We start with a 126-residue nanobody set against a bacterial citrate lyase acyl carrier protein, its CDR3 lying alongside one of the target's strands. Every structure here, and every verdict on binding, is computed rather than measured.

The target: MKMGQAGTLESNDIIITVSEAEKGSGIQVELTSIVLPQFGQMIRHTLERVCQHEGVTDVLITASDKGALDYTIAARLKTALQRAGMI

The starting design: QVQLQESGGGLVAAGGSLRLSCAASGNIFSIGAMGWYRQAPGKERELVASIFRRGTTAYADSVKGRFTISRDNAKNTVYLAMASLKPEDTAVYYCAAEEKRPGYVVVSEENDADYWGQGTQVTVSS

Predicted complex (target, then binder):
């Protein structure tokens, strides 16, 4: 199973793990975060935009967020995808 | 609607162990994650451990290596095995659950969840 991880648990960072998901499952996100659950959609939106740009359609993303900025989230996800061999 | 019932709290000496249980009932298929929060006197509730439907777990730094969260799907029950207990672990422990959202589920460190249990007291004596 292809997996990749990037990031840290430091303040203003996010640690992201990606793994292949079943064809047709789409982008699935399991998130632990300092944000309230209803604001998780903003983080998911950033993750989804990176996947769309990189051509990744079916992926499980597990993340622990300590207040990362959108740029940081995008960079960590791209690196995790590269490390998993998905891009 | 989901109901959560905790059990297993009590008084234990420092260095000891306890296992907490949380049984879920009602619309359990809507749950994407379950977890444990704790609240010590005069403090805000804090996330202790969580487990997602797919089995991913996460822990607060203060309990990592000492606490283990697990799930028995047949019983719809989540467990928190607590070892090497310290007086600082004294708190009311609350079971919590988060509903799945389209394409994601979030466990919040900010003391917020969709469903809460009544709490069970854990007291660790020095």
């Amino acid at each position: 199973m292809k997996m990749g991880q990037a990031g840290t648990l430091e303040s203003n960072d996010i640690i992201i793990t990606v793994s292949e998901a079943e064809k047709g499952s789409g982008i699935q996100v399991e998130l632990t975060s300092i944000v309230l659950p209803q604001f998780g959609q903003m983080i998911r939106h950033t993750l989804e935009r990176v996947c769309q740009h990189e051509g990744v359609t079916d992926v499980l993303i597990t993340a622990s967020d300590k207040g990362a900025l959108d740029y940081t989230i995008a960079a960590r996800l791209k690196t995790a995808l590269q490390r998993a061999g998905m891009i | 609607q989901v109901q959560l019932q905790e059990s297993g709290g009590g008084l234990v000496a420092a260095g000891g162990s306890l296992r907490l249980s949380c049984a879920a009932s009602g619309n359990i298929f809507s749950i994407g994650a379950m977890g444990w929060y704790r609240q010590a006197p005069g403090k805000e509730r804090e996330l202790v451990a969580s487990i997602f439907r797919r089995g991913t777990t996460a822990y607060a730094d203060s309990v990592k290596g000492r606490f283990t969260i697990s799930r028995d799907n047949a019983k719809n029950t989540v467990y928190l095995a607590m070892a090497s207990l310290k007086p600082e672990d004294t708190a009311v422990y609350y079971c919590a659950a988060e509903e799945k959202r389209p394409g994601y589920v979030v466990v919040s460190e900010e003391n917020d969840a969709d469903y809460w249990g009544q709490g069970t007291q854990v007291t660790v004596s020095s």

Numbering runs sequentially along each chain, without an antibody scheme. The binder's Gly103, Val105, Val107 and Glu109 form a ladder of backbone hydrogen bonds with target Val29, Leu31 and Ser33. Between these rungs, binder Tyr104, Val106 and Ser108 rest on the strand and the neighbouring helical surface. Glu109 also makes a salt bridge with target Lys66, while Phe52, Arg54 and Thr56 of CDR2 gather around target Glu30. Each candidate is made from the best design so far, which we call the template, and every replacement is in the binder.

The first candidate, Gly103→Ala/Val107→Gln, makes the predicted interaction far weaker than the template's. Gly103 bonds through its backbone to target Val29 and Arg44, and Val107 to Leu31 and Ser33, but the candidate has no reliable placement. Either replacement might disturb the strand pairing.

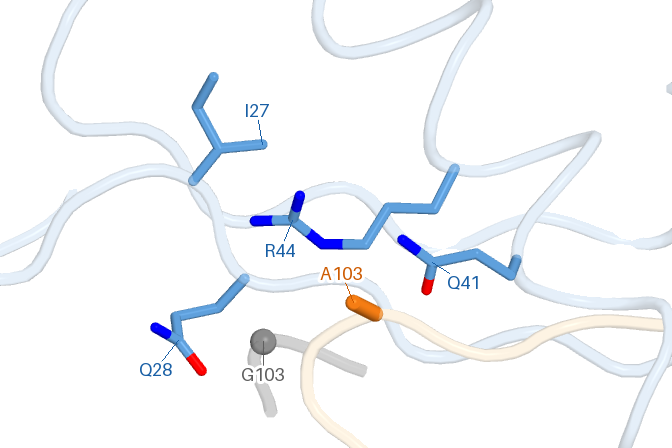
Gly103→Ala is overlaid on the template's pose, with the old side chain gray, the new one orange, and target Ile27, Gln28, Gln41 and Arg44 blue. Only one of the repeated predictions is pictured each time, with dashes for its possible hydrogen bonds; a bond that most other predictions lack is treated as absent in the text.

After Val106→Ile/Glu110→Arg, predicted binding is sharply reduced. In the template, Val106 rests on target Leu31, and Glu110 only grazes target Ile34 and Leu36. With no trustworthy pose, we cannot separate the added bulk from the charge reversal.

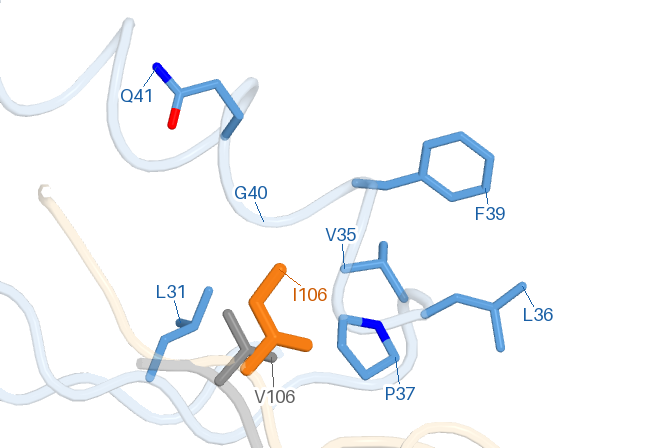
Val106→Ile is overlaid on the template's pose near target Leu31, Leu36, Pro37 and Gly40.

Gly103→Glu alone is expected to render the binder far less potent at binding. Its new contacts are uncertain, but both alanine and glutamate put a side chain where there was none. Pairing with target Val29 may need glycine's small size or backbone freedom.

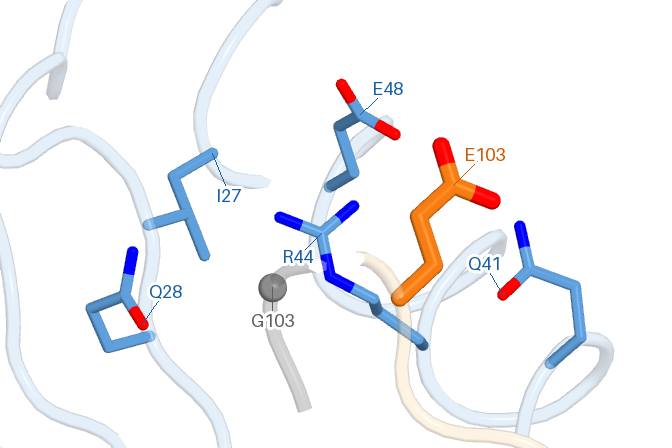
Gly103→Glu is overlaid on the template's pose near target Ile27, Gln28, Arg44 and Glu48.

The model says Val105→Arg greatly weakens the interface. Valine pairs with target Val29 and Leu31, whereas the arginine version finds no settled position. Those bonds belong to the backbone, so valine probably helps by favoring an extended strand.

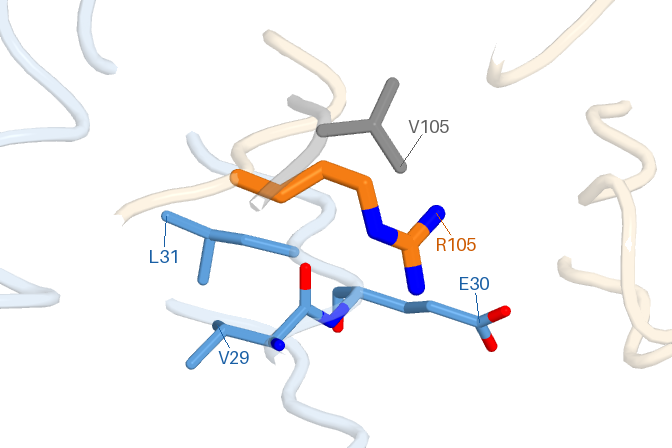
Val105→Arg is overlaid on the template's pose beside target Val29, Glu30 and Leu31.

With Arg54→Met/Tyr104→Arg built in, the target is predicted to find this binder a much looser partner. Arg54 lies against target Glu30 and Leu60, and Tyr104 against target Val29, Gln41 and Arg44. No convincing pose emerges, and either removing a positive charge near Glu30 or adding one near Arg44 could be responsible.

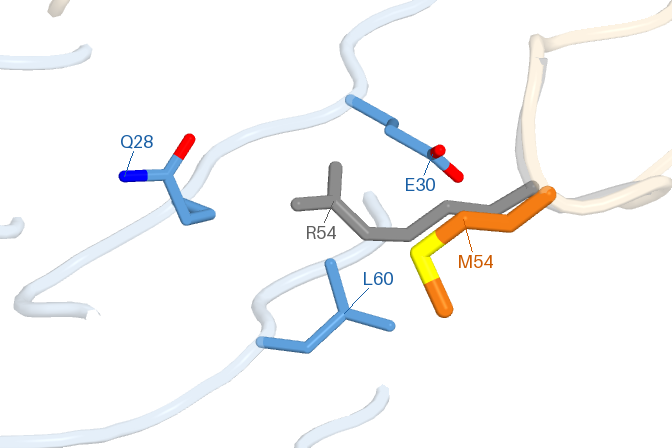
Arg54→Met is overlaid on the template's pose beside target Gln28, Glu30 and Leu60.

Introducing Val106→Ile/Ser108→His lowers predicted affinity steeply. Ser108 bonds to the backbone of target Val35 and touches Pro37, but the candidate's contacts cannot be assigned. Both candidates with Ile106 fare badly, which casts suspicion on extra bulk over target Leu31 without isolating it.

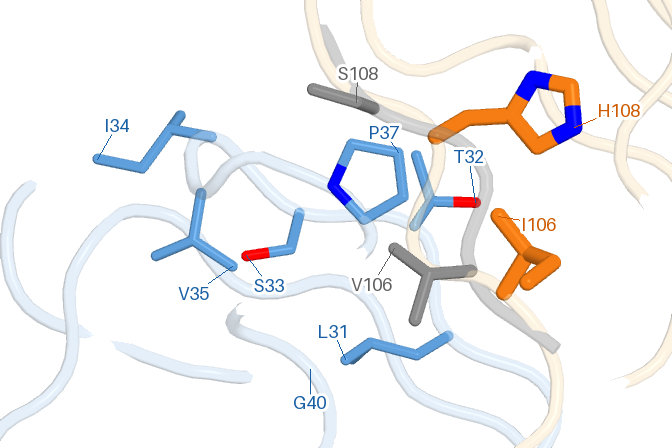
Val106→Ile/Ser108→His is overlaid on the template's pose along target Leu31, Ser33, Val35 and Pro37.

Relative to the template, Val106→Phe/Glu110→Phe makes the modelled interaction far weaker. Large rings replace the valine on target Leu31 and the glutamate near target Ile34 and Leu36, and the placement becomes unreliable. Crowding at binder position 106 is again plausible, though again there is a second replacement.

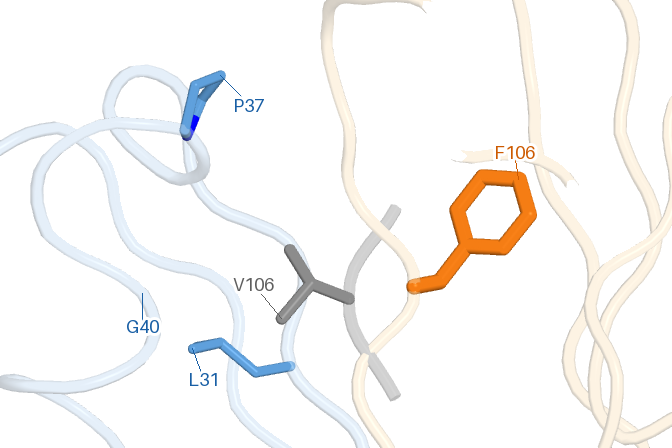
Val106→Phe is shown with target Leu31, Pro37 and Gly40.

After Glu98→Tyr, computed binding is about the same. Neither side chain keeps in touch with the target, which fits the lack of effect. The starting design remains our template.

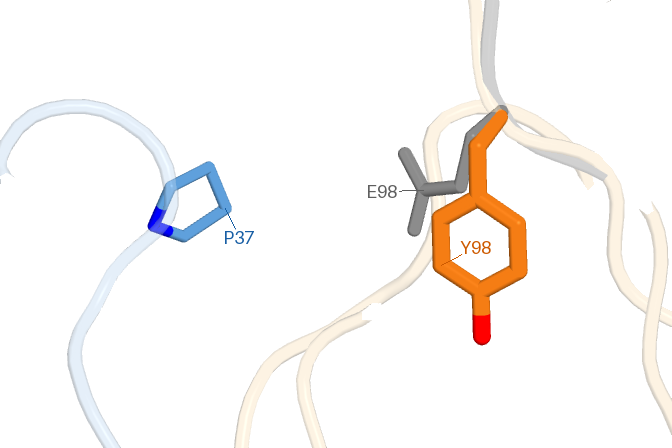
Glu98→Tyr is shown with target Pro37.

Phe52→Gln/Tyr104→Phe is predicted to leave the binder much less able to bind. One replacement takes away the ring lying on target Glu30 and Leu31, and the other removes a hydroxyl from the ring beside target Val29, Gln41 and Arg44. The first is the larger chemical change, but there is no dependable pose to help assign the loss.

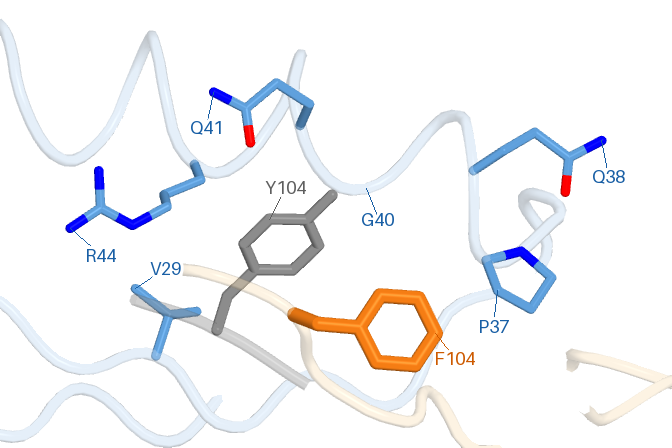
Tyr104→Phe is overlaid on the template's pose among target Val29, Gly40, Gln41 and Arg44.

According to the model, Glu98→Asp/Pro102→Gly strengthens the interface. Pro102 only brushes target Arg44, and neither new residue makes a lasting contact. The gains appear nearby, where the backbone of binder Arg101 bonds to Arg44 and binder Tyr104 reaches target Glu48. Swapping rigid proline for flexible glycine may let the loop settle differently, although Asp98 could contribute. This candidate becomes the template.

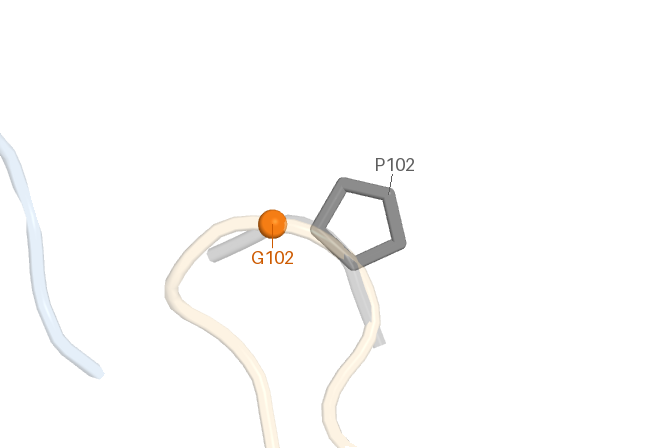
Pro102→Gly is shown with no target residue near enough to draw.

If Tyr104→His/Val106→Ser is built in, we expect the target to find a looser partner. Histidine keeps tyrosine's contacts with target Val29, Arg44 and Glu48, including a hydrogen bond to Glu48. Serine still touches target Leu31, and adds Leu36 and a hydrogen bond to Arg44. Elsewhere, however, binder Phe52 leaves Leu31, and binder Arg101 loses its bond to Arg44. The new contacts apparently do not repay those losses and the reduced hydrophobic surface, so we keep the template.

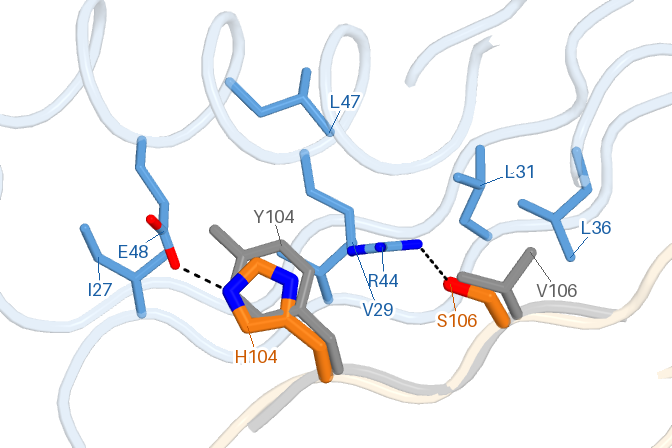
Tyr104→His/Val106→Ser is shown with target Val29, Leu31, Leu36, Arg44 and Glu48.

Introducing Tyr104→Lys greatly lowers computed affinity. Lysine could in principle pair with target Glu48, yet no credible complex appears. It likely suffers from lacking a flat ring to lay against target Val29 and Arg44, and from sharing that arginine's charge.

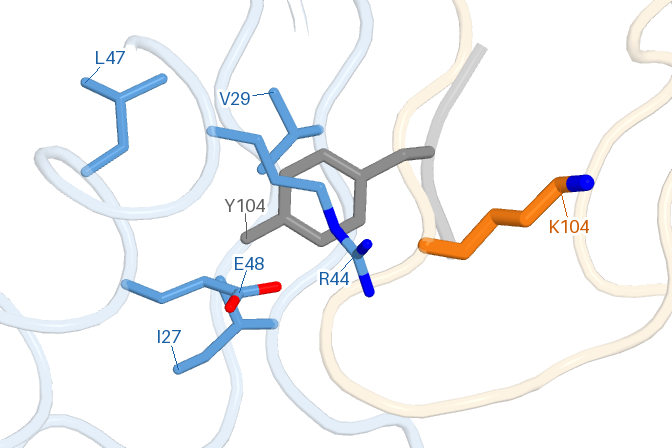
Tyr104→Lys is shown with target Val29, Arg44, Leu47 and Glu48.

Against the template, Phe52→Gly/Val105→Ser makes the predicted interaction far weaker. The ring over target Glu30 and Leu31 disappears, and the rung facing target Val29 and Leu31 becomes a poorer strand former. Either could explain why the binder no longer has a clear seat.

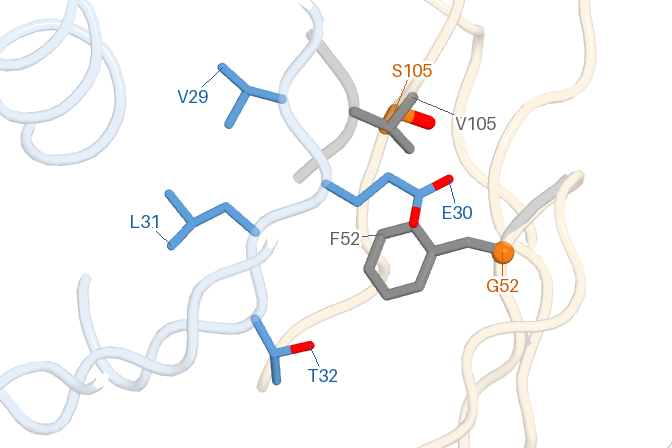
Phe52→Gly/Val105→Ser is overlaid on the template's pose along target Val29, Glu30, Leu31 and Thr32.

After Val105→Pro, modelled binding is greatly reduced. Valine's pairing with target Val29 and Leu31 gives way to an uncertain pose. Proline lacks the backbone amide hydrogen this pairing uses and, like arginine and serine, favors a strand less than valine does, which probably accounts for the loss.

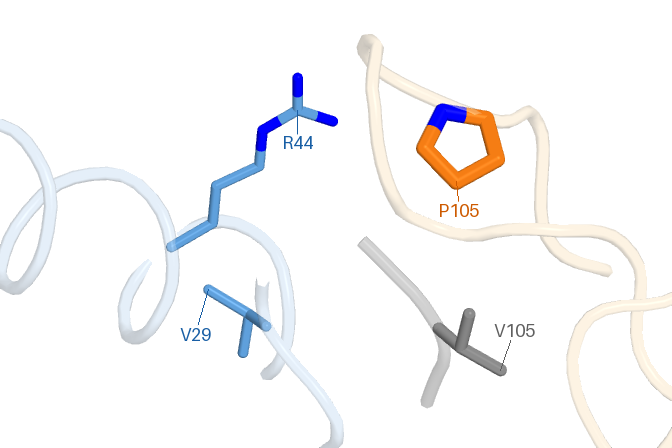
Val105→Pro is shown with target Val29 and Arg44.

Tyr104→Phe/Asp112→Gly is expected to render the binder more potent at binding. The ring gives up target Glu48, keeps Val29 and Arg44, and gains Leu31 and Gly40, a less polar setting that should suit phenylalanine. Gly112 merely skims target Pro37, where aspartate had rested. Binder Lys100 now bonds to target Gln28 and the Gly102 backbone to target Arg44, while binder Glu109 loses touch with target Thr32.

Neither replacement can take the credit alone, and both go into the template. We saw Phe104 fare badly alongside Gln52, which now points toward the loss of Phe52, although the loop also differed then.

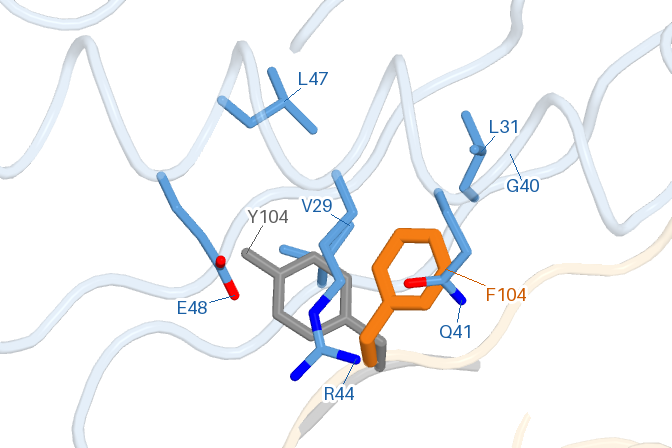
Tyr104→Phe is shown with target Val29, Leu31, Gly40, Arg44 and Glu48.

The model says Ala58→Arg weakens the interface severely. This CDR2 alanine just grazes target Thr32, and the arginine version cannot be placed with confidence. There may be too little room for a long, charged side chain.

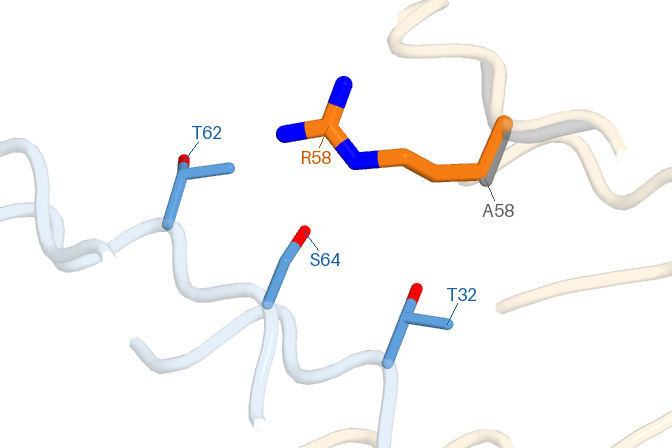
Ala58→Arg is overlaid on the template's pose near target Thr32, Thr62 and Ser64.

With Ser108→Tyr, the target is predicted to find the binder a tighter partner. Serine bonds to the backbone of target Val35 and touches Pro37. Tyrosine spreads across Val35, Leu36, Pro37 and Gly40, and bonds to the backbone of Pro37 instead. Covering this largely nonpolar patch while retaining a hydrogen bond seems to outweigh binder Phe104's lost contact with Gly40. We carry the replacement forward.

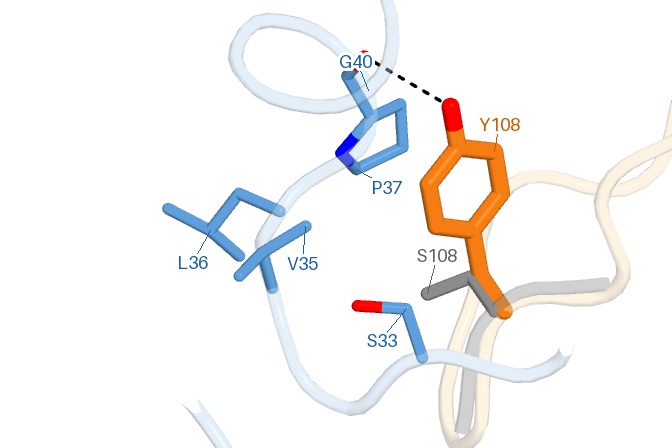
Ser108→Tyr is shown with target Ser33, Val35, Leu36, Pro37 and Gly40.

That gives the best design overall, Glu98→Asp/Pro102→Gly/Tyr104→Phe/Ser108→Tyr/Asp112→Gly. It is predicted to bind far better than the starting design, with a confidently modelled interface.

Its sequence: QVQLQESGGGLVAAGGSLRLSCAASGNIFSIGAMGWYRQAPGKERELVASIFRRGTTAYADSVKGRFTISRDNAKNTVYLAMASLKPEDTAVYYCAADEKRGGFVVVYEENGADYWGQGTQVTVSS

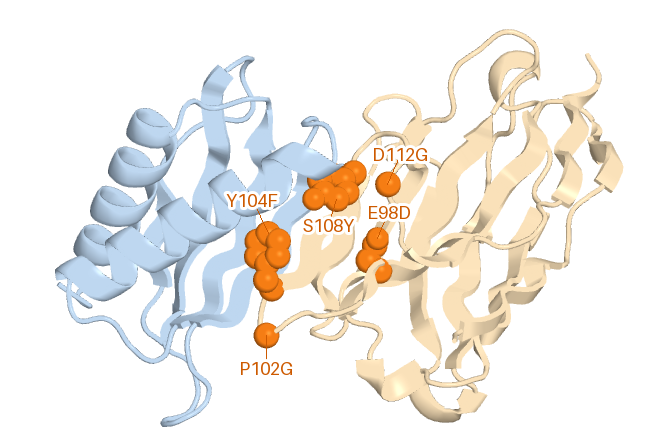
The final complex shows the target in pale blue and the binder in pale orange, with side chains that differ from the start as orange spheres.

So what does this target want from a binder? The predictions favor a CDR3 strand paired with target Val29, Leu31 and Ser33, with glycine at binder position 103, valines at 105 through 107, and Glu109 meeting target Lys66. Single replacements support Gly103 and Val105, while the evidence for Val106 and Val107 comes only from pairs, and Glu109 is never varied.

The predictions also favor two aromatic side chains on that strand, Phe104 against target Val29, Leu31 and Arg44, and Tyr108 over the patch around target Pro37. Glycines at binder positions 102 and 112 accompany gains, though neither is tested alone. In CDR2, the favored design keeps aromatic Phe52, positive Arg54 and hydrogen-bonding Thr56 around target Glu30. The changes to avoid in the binder, on these predictions, are a side chain at 103, a positive charge at 104, a poorer strand former at 105, a long, charged residue at 58 and, less certainly, extra bulk at 106.